A nanobody against a winged helix-turn-helix regulator

The starting design was a nanobody that set all three CDR loops against a winged helix-turn-helix transcriptional regulator from Pseudomonadota.

Target sequence: MKAIAHPLRLKILCVLGEDQVSVQEIVEAVGTSQSNISQHLAILRDKGILSARKDANRVFYRVSDRRTLRLILLMREVFCGIPAPT

Starting nanobody: QVQLVESGGGSVQPGESLRLSCQASGRLSAFIVLAWYRQAPGKQRELVARILVGGSTSYGDSAWGRFTISRDNTRNTVYLQMTSLNVEDTAVYYCNGEKFSDGDPVEVVSYWGRGTQVTVSS

In silico complex, binder last:
């Protein structure tokens, strides 16, 4: 729970949802430095919340834990205004 | 100021296709949600299509299977490709975008275009 209570990590999780999103896309949507985003992504990955995948010269992140994903989708609806998928 | 400007509306006959465009004044990549809504005379505004940062799309019931939302960040434009149009698709179509607020870390702000008219008549 503490890992996702940080405002910047909440924004990252809102952007990710059920998708696989590149670091650059996360940076552009959240609106802070790439180094700041990468630091928080590493924290979430190290706690097992996210997984990373390289594709050519890009790094993509996704939510890897199913229980955390359900919590995130509820949080997106409540805090980010993005309806849960049907 | 963030602006969304729709274009590509017009009059068409049933069965024809039309592509709507929405140009953003800022970076399109800064929106966490982009969407098309429509409002027909005497009806409530309804979702047509939505696209998220990661590319996931969803469609309203009336648009499913016939319409496609897409985005081109290099042209700063979101599109709605409409096919197999019928009279019931006559409406004003609105571009919608959501961004994180500049002021607070976790707050979303919604932006709306002025709309473009689509008329389908035989």
């Amino acid at each position: 729970m503490k890992a996702i209570a940080h405002p910047l990590r909440l924004k990252i999780l809102c952007v990710l949802g059920e998708d696989q999103v590149s670091v650059q896309e996360i940076v552009e949507a959240v609106g802070t430095s790439q180094s700041n985003i990468s630091q928080h992504l590493a924290i979430l990955r190290d706690k097992g919340i996210l997984s990373a995948r390289k594709d050519a010269n890009r790094v993509f992140y996704r939510v890897s834990d199913r229980r955390t994903l359900r919590l995130i989708l509820l949080m997106r609806e409540v805090f980010c205004g993005i309806p849960a998928p049907t | 100021q963030v602006q969304l400007v729709e274009s590509g509306g017009g009059s068409v006959q049933p069965g024809e296709s039309l592509r709507l465009s929405c140009q953003a004044s800022g970076r399109l990549s800064a929106f966490i949600v982009l969407a098309w809504y429509r409002q027909a005379p005497g009806k409530q505004r309804e979702l047509v299509a939505r696209i998220l940062v990661g590319g996931s799309t969803s469609y309203g019931d009336s648009a499913w299977g016939r319409f496609t939302i897409s985005r081109d960040n290099t042209r700063n434009t979101v599109y709605l490709q409409m096919t197999s149009l019928n009279v019931e698709d006559t409406a004003v179509y609105y571009c919608n975008g959501e961004k994180f607020s500049d002021g607070d870390p976790v707050e979303v702000v919604s932006y709306w275009g002025r709309g473009t008219q689509v008329t389908v008549s035989s």

All structures and outcomes here were computational, not measured, with each verdict resting on how a prediction model rated the interface. Residues are numbered sequentially along each chain, without an antibody numbering scheme.

In CDR1, S29 hydrogen-bonded to target E28 and V33 lay against target I82. In CDR2, R50 and L52 met the target loop at P83 and I82, V53 rested on target V15, and S56 hydrogen-bonded to D19 in another target loop. CDR3 covered a helical surface, with F100 among target K11, C14, V15 and V30, P105 and V106 around target P7, and V108 on target C80. Each mutant was made from the best design so far, the incumbent, and compared with it.

The first mutant combined V53→I and S56→N, at the residues touching target V15 and D19. The modelled interaction got much weaker. N56 still hydrogen-bonded to D19, but I53 lay against target E25 instead of V15, and binder L52 lost target I82. The larger side chains may have displaced CDR2.

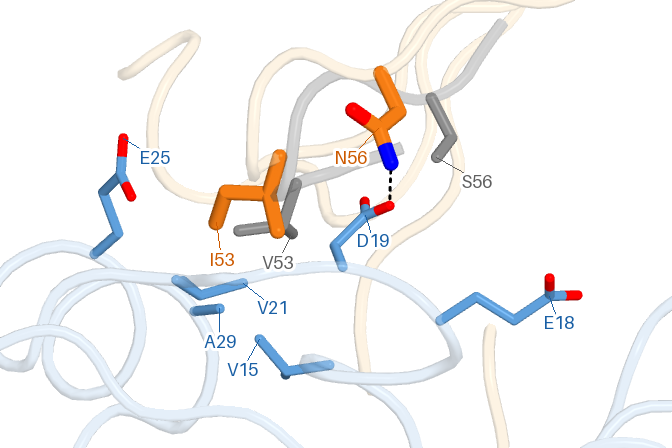
V53→I and S56→N near target V15, D19 and E25, with old side chains in gray, new ones in orange and target residues in blue. Throughout, dashed lines are the polar contacts of just the one model drawn; the text counts only contacts that most of the models share.

Next, S56→N came with S29→Y and I32→Y in CDR1, where S29 bonded to target E28 and I32 grazed target V15, A29 and I82. This mutant was far inferior by the score. It could not be placed reliably on the target, so crowding by the tyrosines is only a guess.

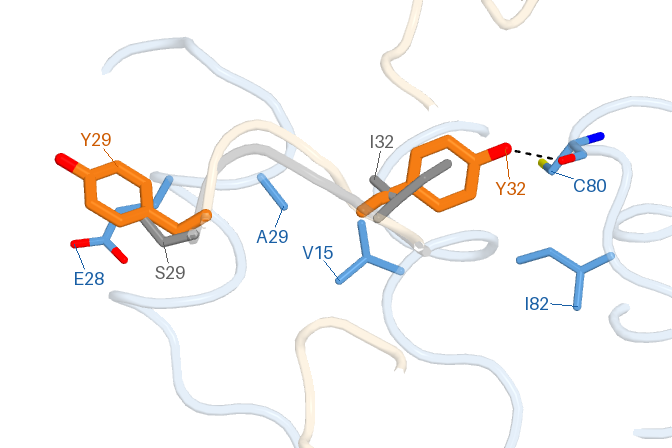
I32→Y and S29→Y with target V15, E28, A29 and I82.

S56→D and D104→W replaced the partner of target D19 and a CDR3 residue that brushed target K11. Predicted binding was much weaker. D56 made a backbone hydrogen bond with D19 but brought its negative charge close to target E18 and D19, a likely source of repulsion. W104 found no lasting contact, and binder V106 lost target P7.

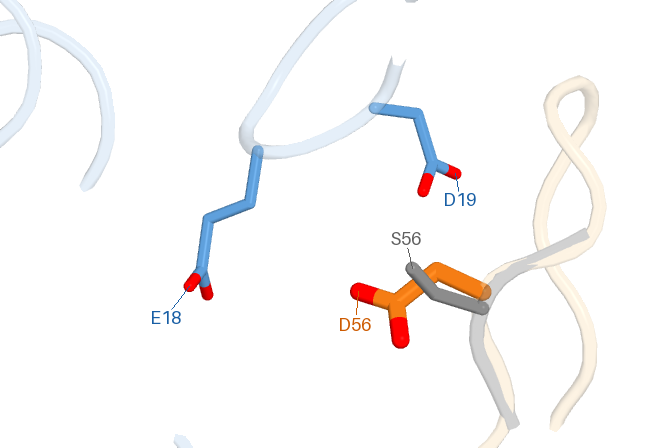
S56→D beside target E18 and D19.

S29→T and S56→K changed the serines bonded to target E28 and D19. The modelled interaction weakened sharply. Yet T29 kept its bond and added a backbone one with target A29, while K56 formed a salt bridge with target E18. Losing the serine's bond to D19, along with binder V106's contact with target P7, may have outweighed those gains.

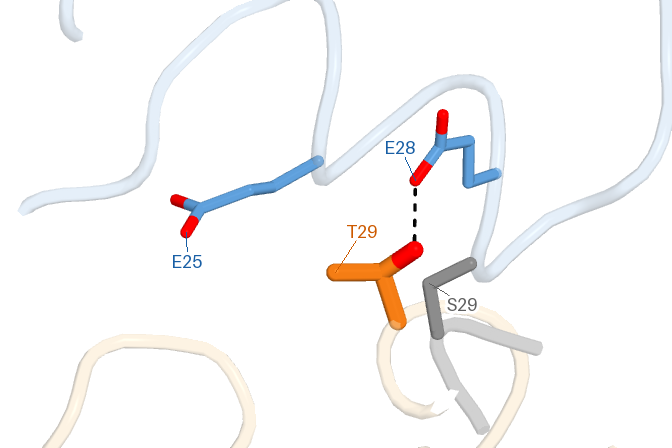
S29→T beside target E25 and E28.

S58→E in CDR2 and S101→A in CDR3 altered residues with no consistent target contact. The mutant was superior by the score and became the incumbent. E58 still had no partner and A101 only skimmed target K11, so the contacts do not explain the gain.

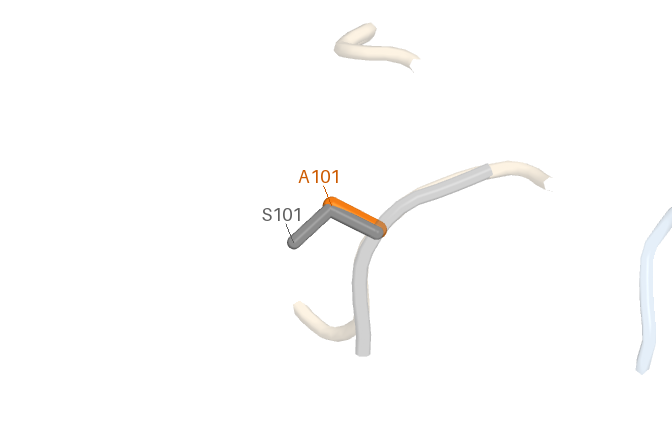
S101→A, with no target residue near enough to be drawn.

S56→M and F100→N replaced the serine bonded to target D19 and the ring seated among target K11, C14, V15 and V30. The mutant was predicted to bind far more weakly, and no dependable pose emerged. Asparagine probably suits that largely nonpolar patch poorly, but methionine also removed the serine hydroxyl, so the blame cannot be divided.

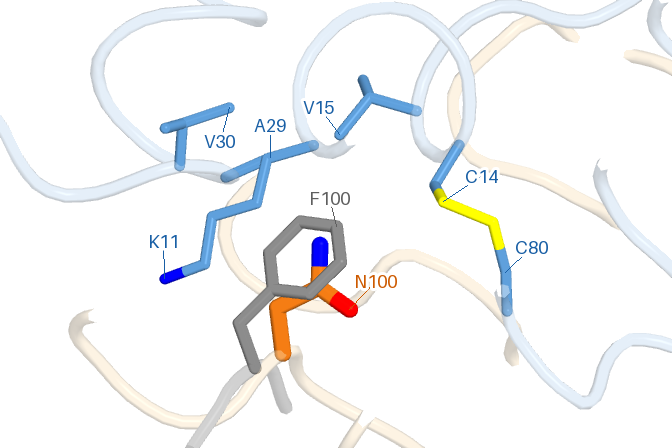
F100→N among target K11, C14, V15 and V30.

S29→A, V33→A and L52→M changed the partner of target E28 and both residues lying on target I82. The modelled interaction got weaker. Binder A29 stayed against E28 without the hydrogen bond, A33 lost touch with the target, and M52 made only glancing contacts. A looser hydrophobic grip on I82 is a plausible cause.

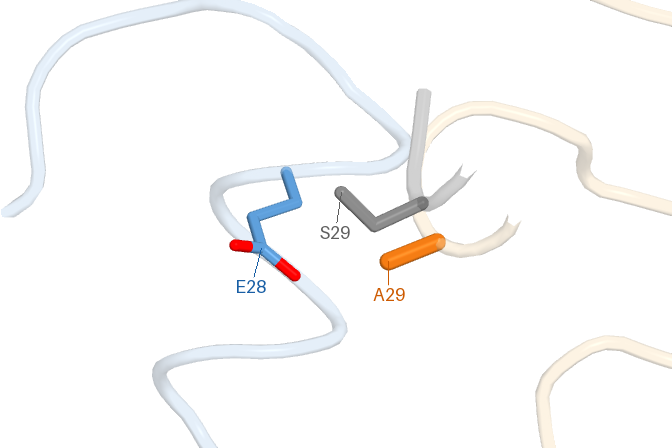
S29→A beside target E28.

G54→Q added a side chain where CDR2 skirted target D19, Q20 and V21, while F100→Y added a hydroxyl to the ring on the target helices. By the score the pair was far inferior, and its placement was uncertain. Either position may have lacked room for the addition.

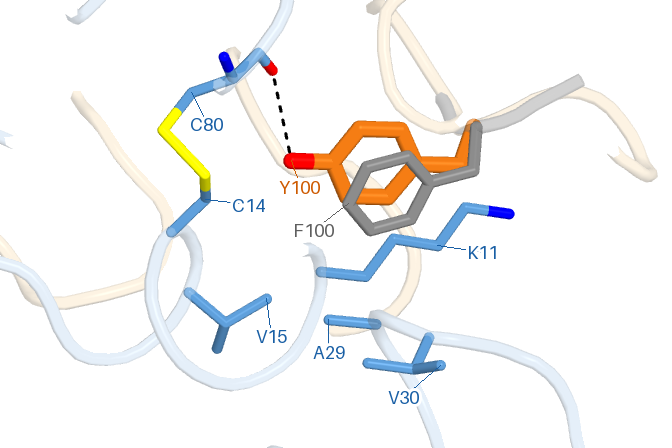
F100→Y among target K11, C14, V15 and V30.

S29→K and G55→I replaced the serine on target E28 and a CDR2 glycine just touching target D19. Predicted binding fell steeply. With no trustworthy pose there were no contacts to interpret, though a branched residue could have strained the CDR2 turn.

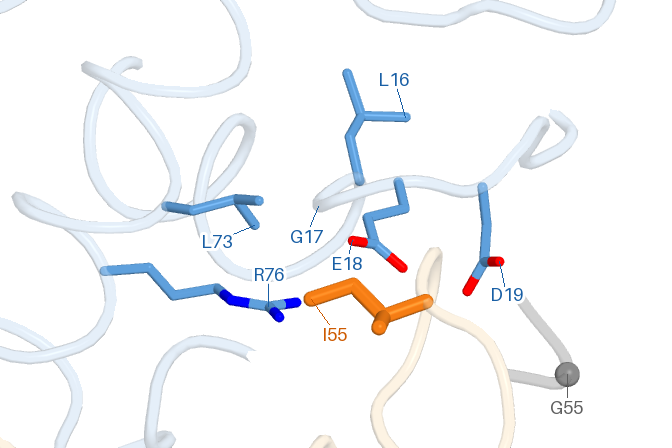
G55→I, with the mutant laid onto the earlier design's pose, near target G17, E18, D19 and R76.

A30→R, G54→K and D104→E changed residues in light contact with the target, at E28 and A29, at D19 to V21, and at P7, respectively. The modelled interaction became much weaker. R30 bonded to the backbone of target E28 and K54 formed a salt bridge with target E25, but binder S56 lost its backbone bond with D19. The new polar contacts apparently did not make up for a disturbed CDR2.

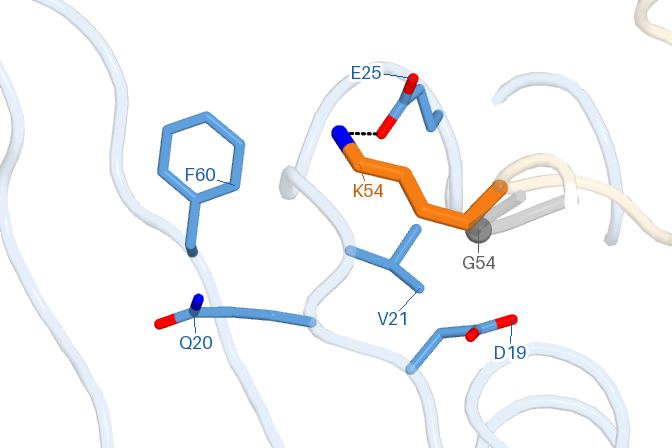
G54→K with target D19, Q20, V21 and E25.

L52→S and G54→A shortened the leucine on target I82 and added a methyl beside target D19. This mutant was predicted to bind much more weakly. Both new residues engaged D19, but binder V53 moved from target V15 to E25, and S56 again lost its backbone bond. CDR2 seems to have traded away useful hydrophobic contact.

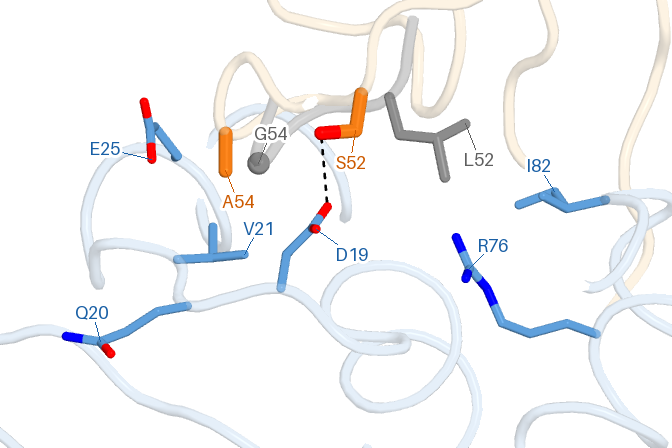
G54→A and L52→S with target D19, E25 and I82.

A30→I and D104→G changed peripheral residues, the first grazing target E28 and A29, the second target P7. The modelled interaction got stronger, and both substitutions were carried forward. I30 still made only light contact, G104 had no stable partner, and binder F100 shifted from target C14 to C80. Glycine may have let CDR3 settle differently, though neither substitution was tested alone.

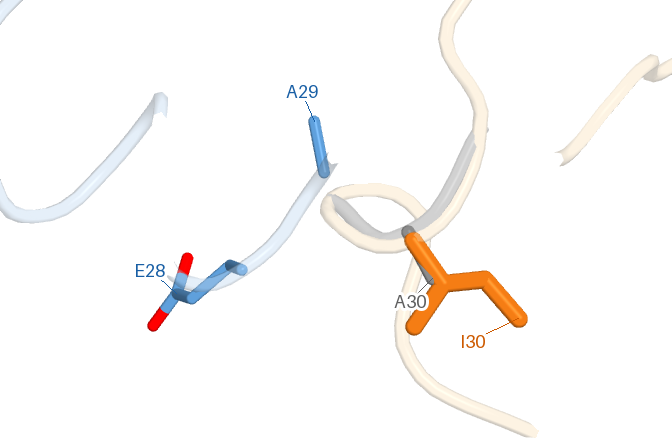
A30→I beside target E28 and A29.

S29→R replaced the serine on target E28, while G104→D restored aspartate at a position now clear of the target. The result was inferior by the score. R29 made salt bridges with target E25 and E28, but binder F100 and V108 both came off target C80. That nonpolar contact may have been worth more than the charge pairs.

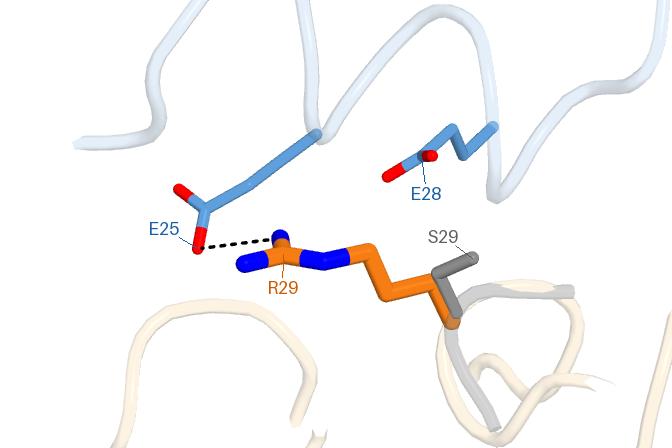
S29→R beside target E25 and E28.

G54→D and V108→F enlarged the glycine near target D19 and the valine on target C80. Binding was predicted to be far weaker. D54 bonded to the backbone of target E18 and D19, while binder S56 lost its bonds to D19. F108 stayed on C80, but binder F100 left it. Once more, a side chain at 54 appeared to compete with S56.

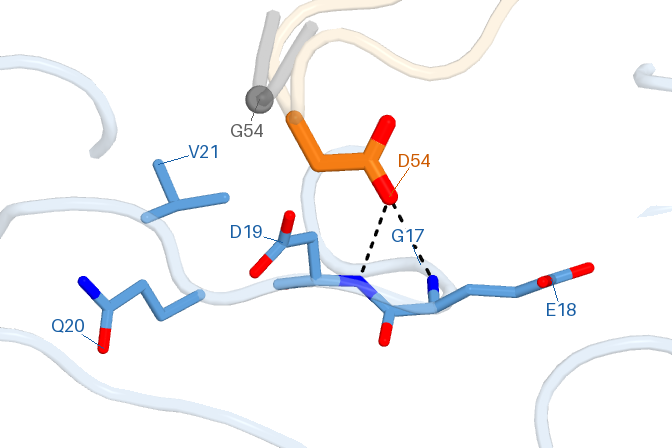
G54→D against target G17, E18 and D19.

L52→Y and S56→G changed the residues on target I82 and D19. The modelled interaction weakened. Y52 kept I82 and reached target R76, but G56 retained only the backbone bond to D19, and binder F100 lost target C80. The missing serine hydroxyl may account for part of the loss.

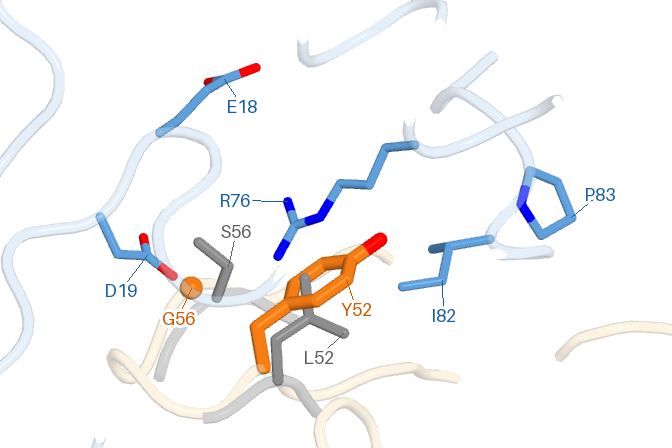
L52→Y and S56→G with target D19, R76 and I82.

S29→A and V33→A, at the contacts with target E28 and I82, were then combined with E98→K, at a CDR3 residue with no regular partner. The mutant was predicted to bind more tightly and became the incumbent. Binder A29 rested on E28, A33 and I32 both lay on I82, and K98 brushed target C80 and G81. The same alanines had lost alongside L52→M, which suggests that keeping leucine or adding lysine mattered, although the background had also changed at 30 and 104.

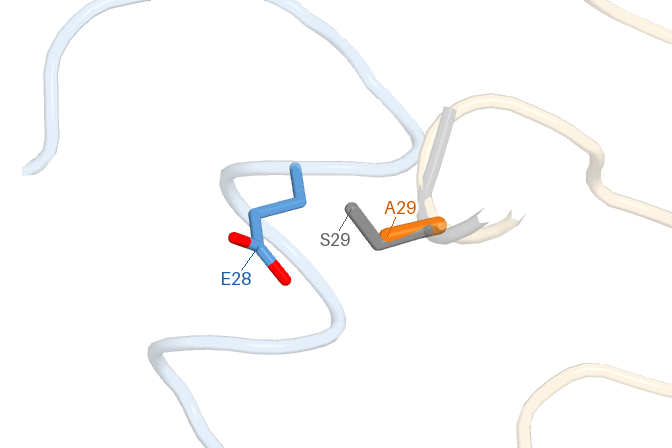
S29→A next to target E28.

I30→A, E58→K and K98→Q altered residues that lightly touched the target at E28 and A29, at P83, and at C80 and G81, respectively. The score placed this mutant far below the incumbent. The new residues also made only slight contact, but binder A33, R50 and F100 lost target I82, P83 and C80. These peripheral positions may therefore help seat their neighbours.

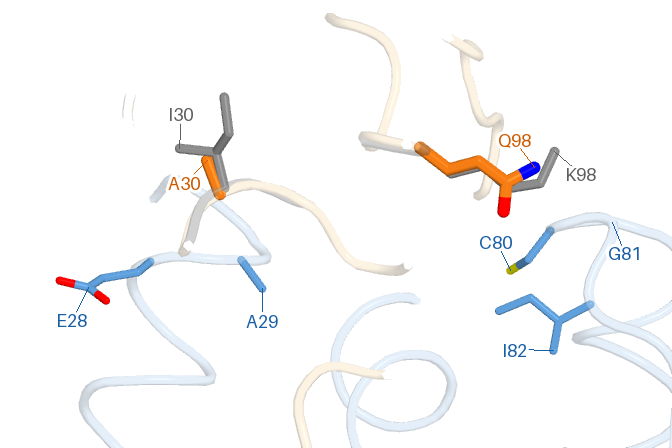
K98→Q and I30→A with target E28, A29, C80 and I82.

The best design overall thus carried S29→A, A30→I, V33→A, S58→E, E98→K, S101→A and D104→G. It was predicted to bind far more tightly than the start, through a confidently modelled interface that included a salt bridge from binder R27 to target E28.

Final nanobody: QVQLVESGGGSVQPGESLRLSCQASGRLAIFIALAWYRQAPGKQRELVARILVGGSTEYGDSAWGRFTISRDNTRNTVYLQMTSLNVEDTAVYYCNGKKFADGGPVEVVSYWGRGTQVTVSS

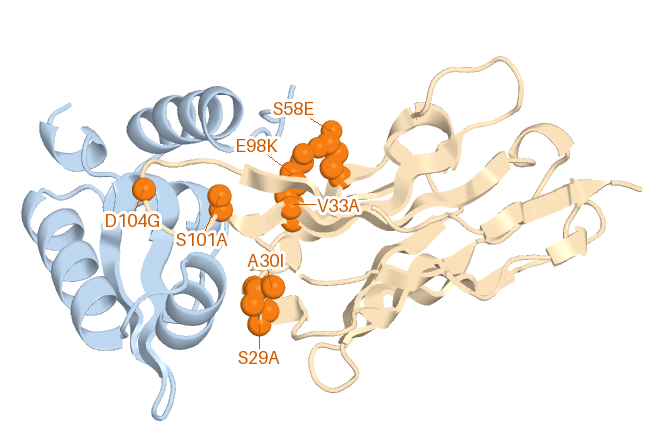
The whole final complex, with the target in pale blue, the binder in pale orange and side chains that differ from the start as orange spheres.

For this target, the predictions favored nonpolar coverage of two areas. On the helices, that meant binder F100 against target K11, V30 and C80, with valines at 53, 106 and 108 on target V15, P7 and C80. On the target loop, it meant binder I32, A33 and L52 around I82, with R50 alongside target P83. The acidic patches were best met by a small hydrogen-bonding serine at binder 56 for target D19, with glycines at 54 and 55, and by binder R27 and a small residue at 29 for target E28. I30, E58, K98, A101 and G104 were favored at the binder's margins, though only as parts of combinations.

The predictions argued against a more polar residue at binder 100, a bulky one at 29, an acid facing target E18 and D19, and replacing binder L52, G54 or S56, bearing in mind that each was tried with other substitutions. New salt bridges did not rescue any mutant that loosened the hold on target D19 or C80.